User: The target is a PA2817 family protein from Aliamphritea: MTPREEIAEAFRALESTLEKGLQATGSEDAIIAMQHRFENIYEAINANEDYVYLAQETIAHFFVMHPNLTHVIPRELLWRLGGSCLHFLTDDEIAEFTRQEEQLH

The starting minibinder is: SAMREFRRVLRRAKYVVNFIMLKLLHVIIDEPPEGEKEEVLAMVEAELDRLEEYIAELEELIEKHGLNEDTSELKIYFNFFKKVYEELKAQ

Modelled complex:
């Protein structure tokens, strides 16, 4: 199994577990919205595109909206998405990104 | 353009949201030793301040230019993260 196939399997497992948790609340709209977010992640993975930011955004949304389910998130997935071992944007990286954005014409 | 500047600040705010989320989840799920927990929470505190500044900047841009945008989602994230941060710090 390739690394990209492994990450997609991890997201599918996470989606399945989150769906079960959301079913307990009875919110069909929340389940449909979550499924749509995960479809976008799978599309990015399959297109060999950068899925990391999209996945982080999805997990942030889930964490905020359904905090009682935070324990279903696998440690390995958090590590891959930038846990304690991965850097996040420093002030210098934000400044560099801003320069690149300002140069888009 | 005003919308280009708004989107630039919004993107920065969203990166900060993701950073805070990952660090808070690290504390909750991995349960790091006390020294590491304190260091991570100090980073979270600094980034919460930065997120608050970005939200204020976005609101200023909306008001100044009459943009059809809002910051309600970012405020929901900020308030939730602040609450989680305070709970973890008090442990």
């Amino acid at each position: 199994m390739t690394p990209r196939e492994e990450i997609a399997e991890a997201f599918r497992a996470l989606e399945s577990t989150l769906e079960k948790g959301l079913q307990a609340t009875g919110s069909e709209d929340a389940i449909i919205a979550m499924q749509h977010r995960f479809e976008n992640i799978y599309e990015a993975i399959n297109a060999n595109e950068d899925y990391v930011y999209l996945a982080q955004e999805t997990i942030a949304h889930f964490f905020v909206m359904h905090p009682n389910l935070t324990h279903v998130i696998p440690r390995e997935l958090l590590w891959r998405l930038g846990g304690s071992c991965l850097h996040f944007l420093t002030d210098d990286e934000i400044a560099e990104f801003t320069r690149q954005e300002e140069q888009l014409h | 353009s005003a919308m280009r500047e708004f989107r630039r600040v919004l993107r920065r705010a969203k990166y900060v949201v993701n950073f805070i989320m990952l660090k808070l989840l690290h504390v909750i799920i991995d349960e790091p030793p006390e020294g590491e927990k304190e260091e991570v929470l100090a980073m979270v505190e600094a980034e919460l301040d930065r997120l608050e500044e970005y939200i204020a900047e976005l609101e200023e841009l909306i008001e100044k230019h009459g943009l059809n945008e809002d910051t309600s989602e970012l405020k929901i994230y900020f308030n939730f993260f602040k609450k989680v941060y305070e709970e973890l710090k008090a442990q």

Where do they meet?

Expert: The binder's first and third helices lie against a mostly helical site. Target Phe63, Val64 and Leu78 offer hydrophobic surface, while target Gln56, Glu57 and Arg75 offer polar partners. Nothing here is measured in a lab: structures and effects alike are computational predictions.

User: What does V17R+K23R do to the binder?

Expert: It is predicted to strengthen binding. Binder Val17 only grazes target Ala60, whereas Arg17 forms a salt bridge with target Glu57, displacing binder Lys14 from that role. Binder Lys23 has little contact, but Arg23 hydrogen-bonds to the backbone of target Cys85 and His87. Arginine's reach and hydrogen-bond donors plausibly help at either position. This mutant becomes the parent sequence.

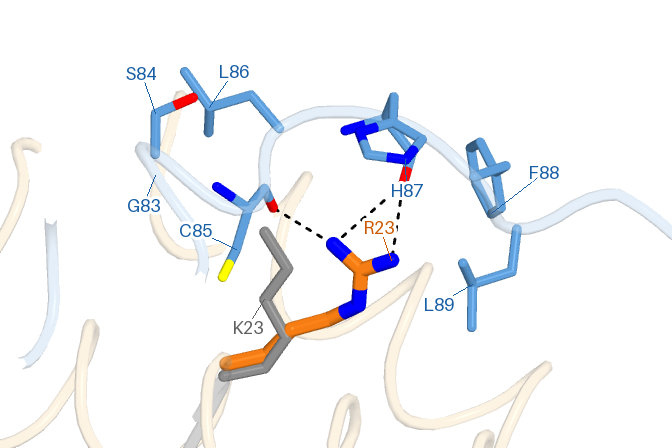
K23R near target Cys85 and His87, with the old side chain gray, the new one orange and target residues blue. Each close-up shows one of several predicted models, with close polar atoms joined by dashes; some don't hold up in repeat predictions, and the text doesn't count them.

User: What about L22A+E39D?

Expert: This mutant is predicted to weaken binding greatly, and no reliable complex emerges. In the parent sequence, binder Leu22 rests against target Gln56, Leu81 and Cys85, while binder Glu39 has no consistent partner. Alanine probably leaves a cavity, though the replacements are not separated.

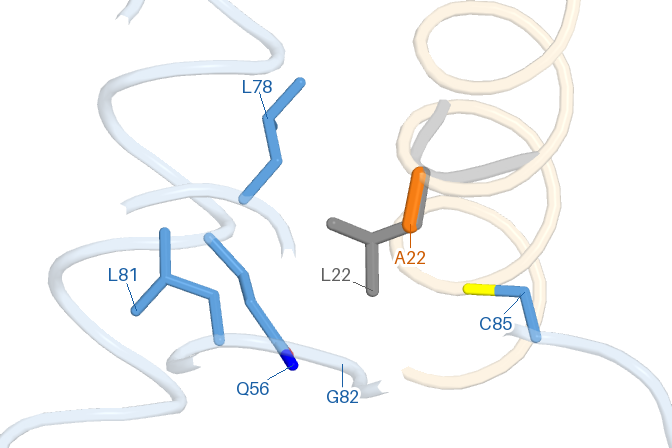
L22A overlaid on the parent pose, near target Gln56, Leu81 and Cys85.

User: And L22I+I28L?

Expert: The pair is predicted to be deleterious. Binder Ile22 keeps target Leu81 and picks up Gly82, but loses Gln56 and Cys85. Binder position 28 touches target Phe63 either way. Isoleucine branches closer to the backbone than leucine, so shape at 22 may be the problem.

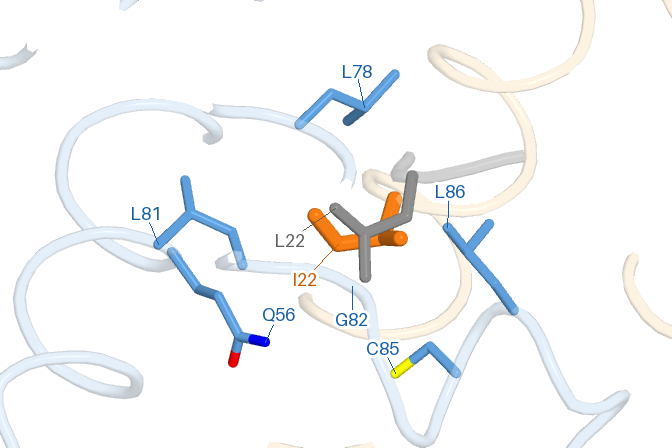
L22I among target Gln56, Leu81, Gly82 and Cys85.

User: How does R17Y+Y77F fare?

Expert: Predicted binding weakens sharply. Binder Tyr17 lies against target Ala60 and gives up arginine's salt bridge to target Glu57, which binder Lys14 resumes. Binder Phe77 keeps tyrosine's contacts with target Ala60, His61 and Val64. The lost charge is the more visible cause, but the missing hydroxyl could also matter.

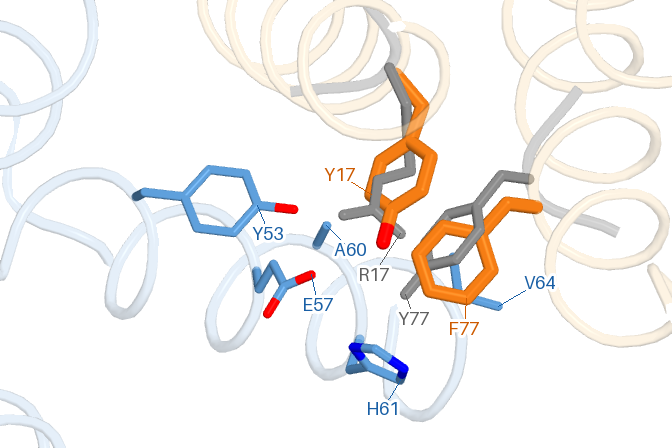
R17Y+Y77F beside target Glu57, Ala60, His61 and Val64.

User: What happens with L22F+I76R?

Expert: It is predicted to be strongly deleterious. Binder Phe22 keeps leucine's partners and adds target Leu78 and Gly82, while binder Arg76 loses isoleucine's faint contact with target Val64. Binder Tyr15 and Val16 both leave target Ile94, so the bulky ring may shift the helix.

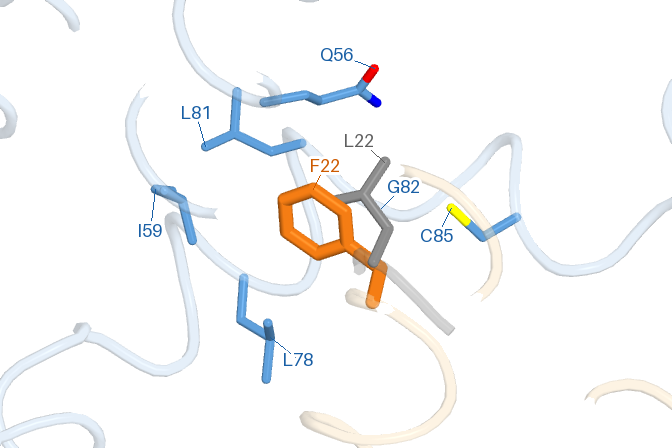
L22F among target Gln56, Leu78, Leu81, Gly82 and Cys85.

User: What is the effect of L25A+I28S?

Expert: Binding is predicted to weaken severely, with no trustworthy docking arrangement. In the parent sequence, binder Leu25 meets target Phe63, Thr70 and Leu78, and binder Ile28 also leans on Phe63. Shrinking both, and making one polar, probably uncovers this hydrophobic patch.

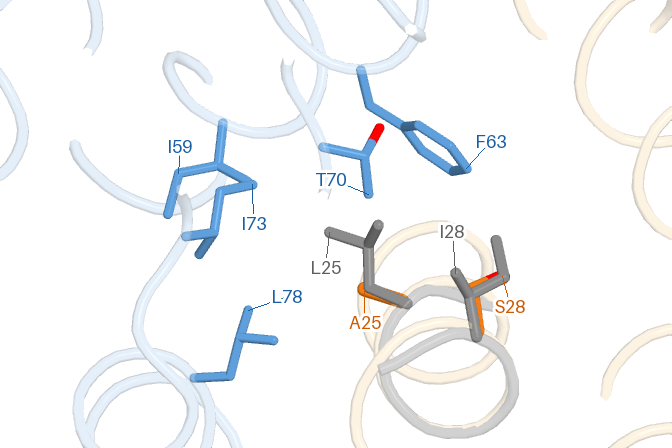
L25A+I28S overlaid on the parent pose, near target Phe63, Thr70 and Leu78.

User: And M21N+Y77L?

Expert: The predicted effect is highly deleterious, and the binder's placement becomes uncertain. Binder Met21 ordinarily spans target Gln56, Ile59, Ala60 and Phe63, while binder Tyr77 covers target Ala60, His61 and Val64. Short, polar asparagine seems ill suited to that largely nonpolar surface, and leucine lacks tyrosine's broad ring. Either could be responsible.

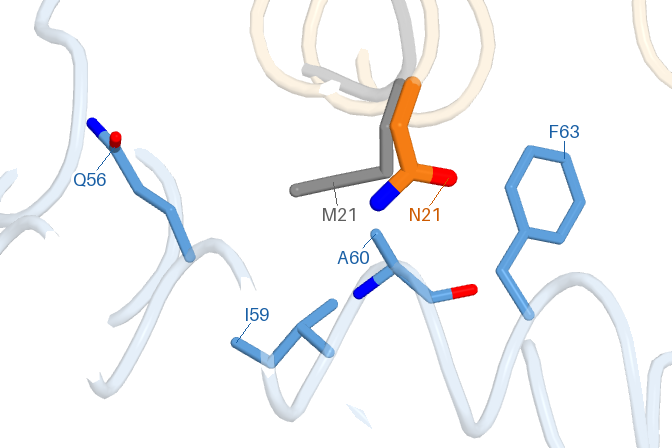
M21N overlaid on the parent pose, near target Gln56, Ile59, Ala60 and Phe63.

User: What does K14Q+Y15Q do?

Expert: It is predicted to weaken binding. Binder Gln14 keeps lysine's contact with target Tyr53 and adds a hydrogen bond to it. Binder Gln15 keeps target Phe97 and gains Tyr53, but loses tyrosine's contact with Ile94. The new hydrogen bond may not repay the loss of a ring and a positive charge.

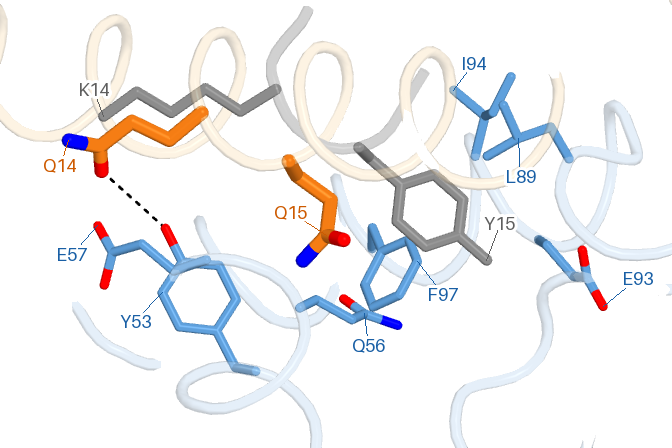
K14Q+Y15Q near target Tyr53, Ile94 and Phe97.

User: What about L25V+H26W?

Expert: This pair is predicted to be beneficial. Binder Val25 retains leucine's contacts with target Phe63, Thr70 and Leu78, so a smaller hydrophobic residue appears sufficient. Binder His26 only brushes target Ser84, whereas Trp26 settles against target Leu86. The larger ring may bury more nonpolar surface, although neither replacement is isolated. Both join the parent sequence.

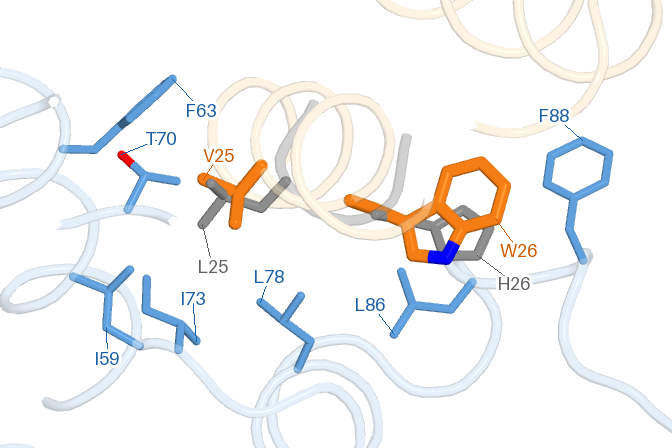
L25V+H26W near target Phe63, Thr70, Leu78 and Leu86.

User: How does I29V+F81E fare?

Expert: A large weakening of binding is predicted. Binder position 29 trades target Ile73 and Arg75 for Thr70 and Leu78. Binder Phe81 sits against target Phe63, but Glu81 hardly reaches it. Replacing an aromatic contact with a charge beside hydrophobic surface is probably costly.

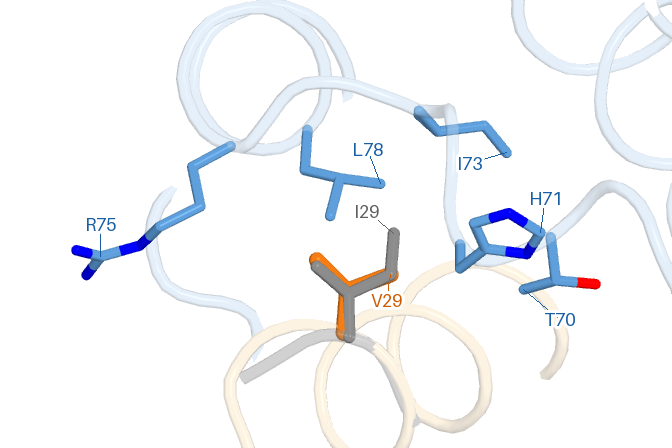
I29V near target Thr70, Ile73, Arg75 and Leu78, with the parent binder overlaid on the new pose.

User: And R17V+L22M?

Expert: Together they are predicted to be deleterious. Returning binder position 17 to valine removes the salt bridge with target Glu57. Binder Met22 keeps target Gln56 and Leu81 and adds Leu78 and Cys85, but binder Asn18 loses its hydrogen bond to Gln56. The polar losses may outweigh the added packing.

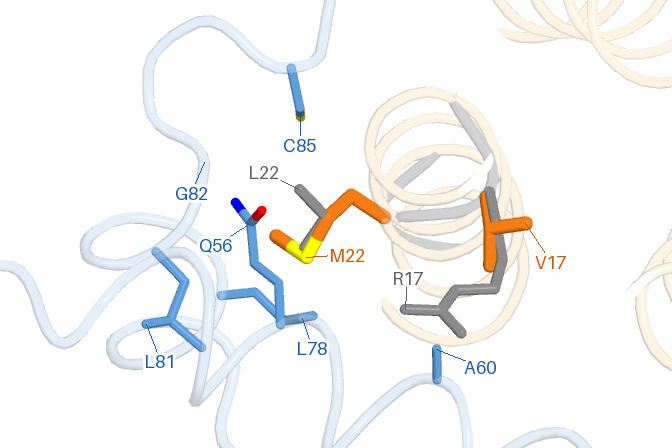
R17V+L22M near target Gln56, Ala60 and Leu81, with the parent binder overlaid on the new pose.

User: What happens with D30E+F80L?

Expert: The mutant is predicted to weaken binding substantially. Binder Glu30 preserves aspartate's salt bridge with target Arg75. Binder Phe80 covers target Phe63, Val64 and Pro67, whereas Leu80 reaches only Val64. That suggests the ring's breadth matters beyond its hydrophobicity.

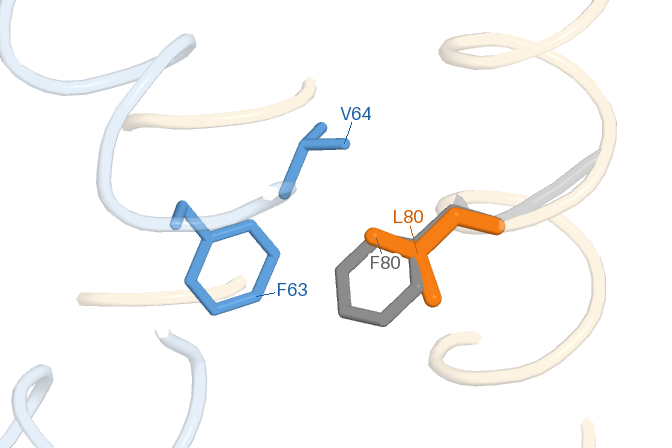
F80L near target Phe63 and Val64, with the parent binder overlaid on the new pose.

User: What is the effect of R11E+F81V?

Expert: It is predicted to be very deleterious. Binder position 11 has no persistent target contact before or after, while binder Val81 nearly loses phenylalanine's contact with target Phe63. This again points to the ring at 81, although the charge reversal could act at a distance.

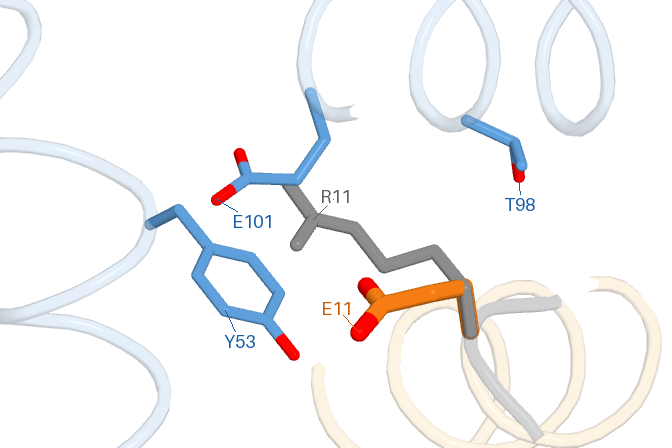
R11E near target Tyr53, Thr98 and Glu101, with the parent binder overlaid on the new pose.

User: What does D30S+V40I do?

Expert: Binding is predicted to strengthen. Binder Ser30 swaps aspartate's salt bridge with target Arg75 for a hydrogen bond. In the second helix, binder Ile40 just reaches target Leu86, where valine has no regular contact. Binder Trp26 also gains target Trp79, and binder Ile29 exchanges target Ile73 for Leu78. Better seating of these neighbors may explain the gain. Both replacements enter the parent sequence.

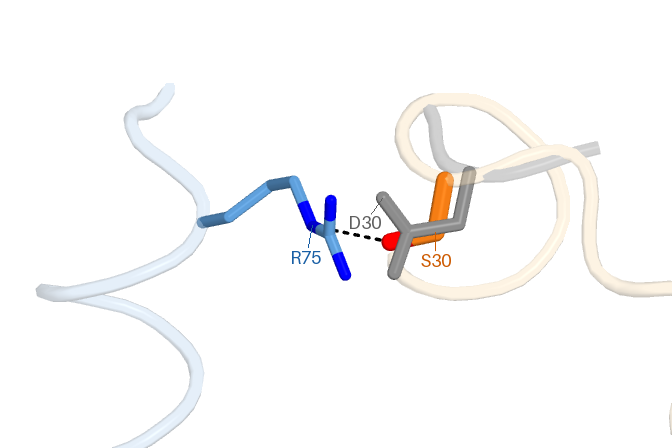
D30S beside target Arg75.

User: And Y77L+F81W?

Expert: This is predicted to weaken binding drastically, leaving no dependable model of the complex. Leucine removes the binder ring that covers target Ala60, His61 and Val64, and tryptophan may be too bulky for binder Phe81's place beside target Phe63. Both mutants containing Y77L lack a clear placement, which casts suspicion on it without isolating it.

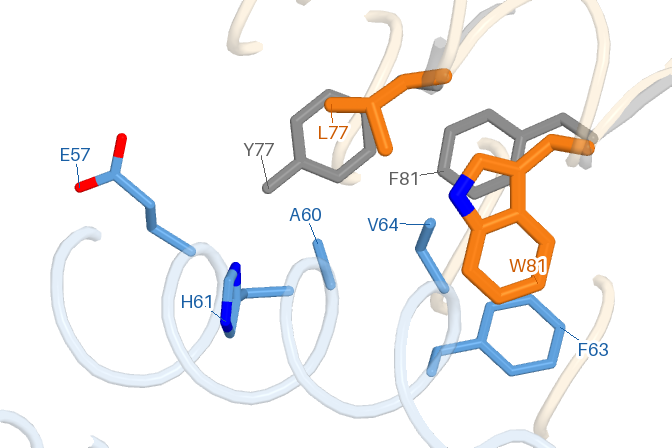
Y77L+F81W overlaid on the parent pose, near target Ala60, His61, Phe63 and Val64.

User: How does Y15W+I29F fare?

Expert: The prediction is a strongly deleterious effect. Binder Trp15 keeps target Tyr53 and adds Phe97. Binder Phe29 keeps target Thr70 and gains His71, but loses isoleucine's contacts with Arg75 and Leu78, while binder Ile28 leaves His71. The ring at 29 may fit poorly and displace its neighbor.

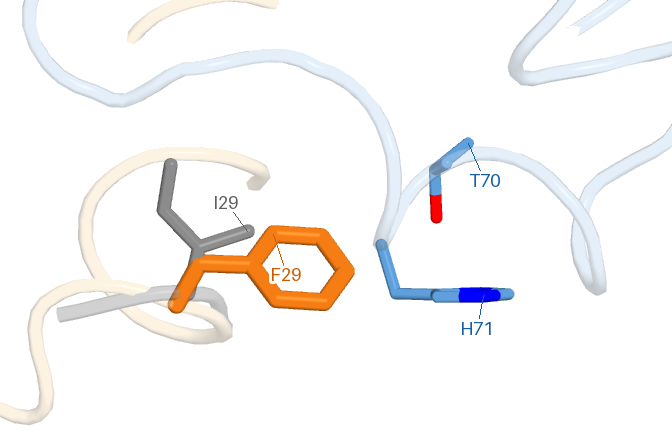
I29F near target Thr70 and His71, with the parent binder overlaid on the new pose.

User: What about K14M+L22Y?

Expert: Much weaker binding is predicted, and the binder has no convincing placement. In the parent sequence, binder Lys14 touches target Tyr53, and binder Leu22 nestles among target Gln56, Leu78 and Gly82. Tyrosine may crowd that space and bury a hydroxyl, though losing lysine's charge could contribute.

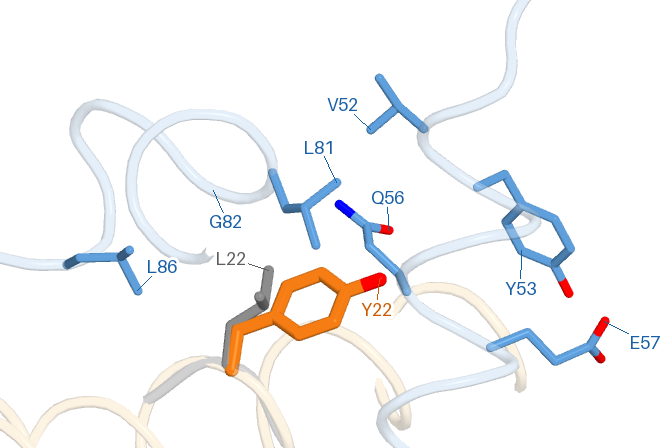
K14M+L22Y shown at position 22, overlaid on the parent pose near target Gln56, Leu81 and Gly82.

User: Which design is best overall?

Expert: The one carrying V17R+K23R+L25V+H26W+D30S+V40I, which is predicted to bind far better than the starting design, with a confidently modelled interface.

Its sequence is: SAMREFRRVLRRAKYVRNFIMLRLVWVIISEPPEGEKEEILAMVEAELDRLEEYIAELEELIEKHGLNEDTSELKIYFNFFKKVYEELKAQ

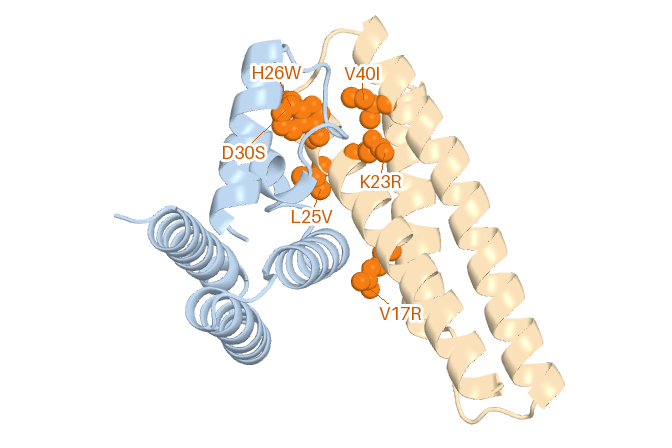
The final complex, with the target pale blue, the binder pale orange and side chains that differ from the start as orange spheres.

User: What does this target want from a binder?

Expert: The predictions favor hydrophobic cover around target Phe63, supplied by binder Met21, Leu24, Val25, Ile28, Phe80, Phe81 and Val84, with binder Tyr77 over neighboring target Ala60, His61 and Val64. Near target Leu78, they favor leucine at binder position 22, isoleucine at 29 and tryptophan at 26, which also reaches target Trp79.

Around that core, they favor polar side chains with matching partners: binder Arg17 with target Glu57, binder Asn18 with target Gln56, binder Arg23 with the target Cys85 backbone, and binder Ser30 with target Arg75, where a salt bridge appears unnecessary.

Because the replacements come in pairs, each preference is an inference. Still, the predictions argue against very small or polar residues in the core, against removing the rings at binder positions 77, 80 and 81, and against adding rings at 22 or 29. They favor side chains that fit their space over ones that merely touch more of the target.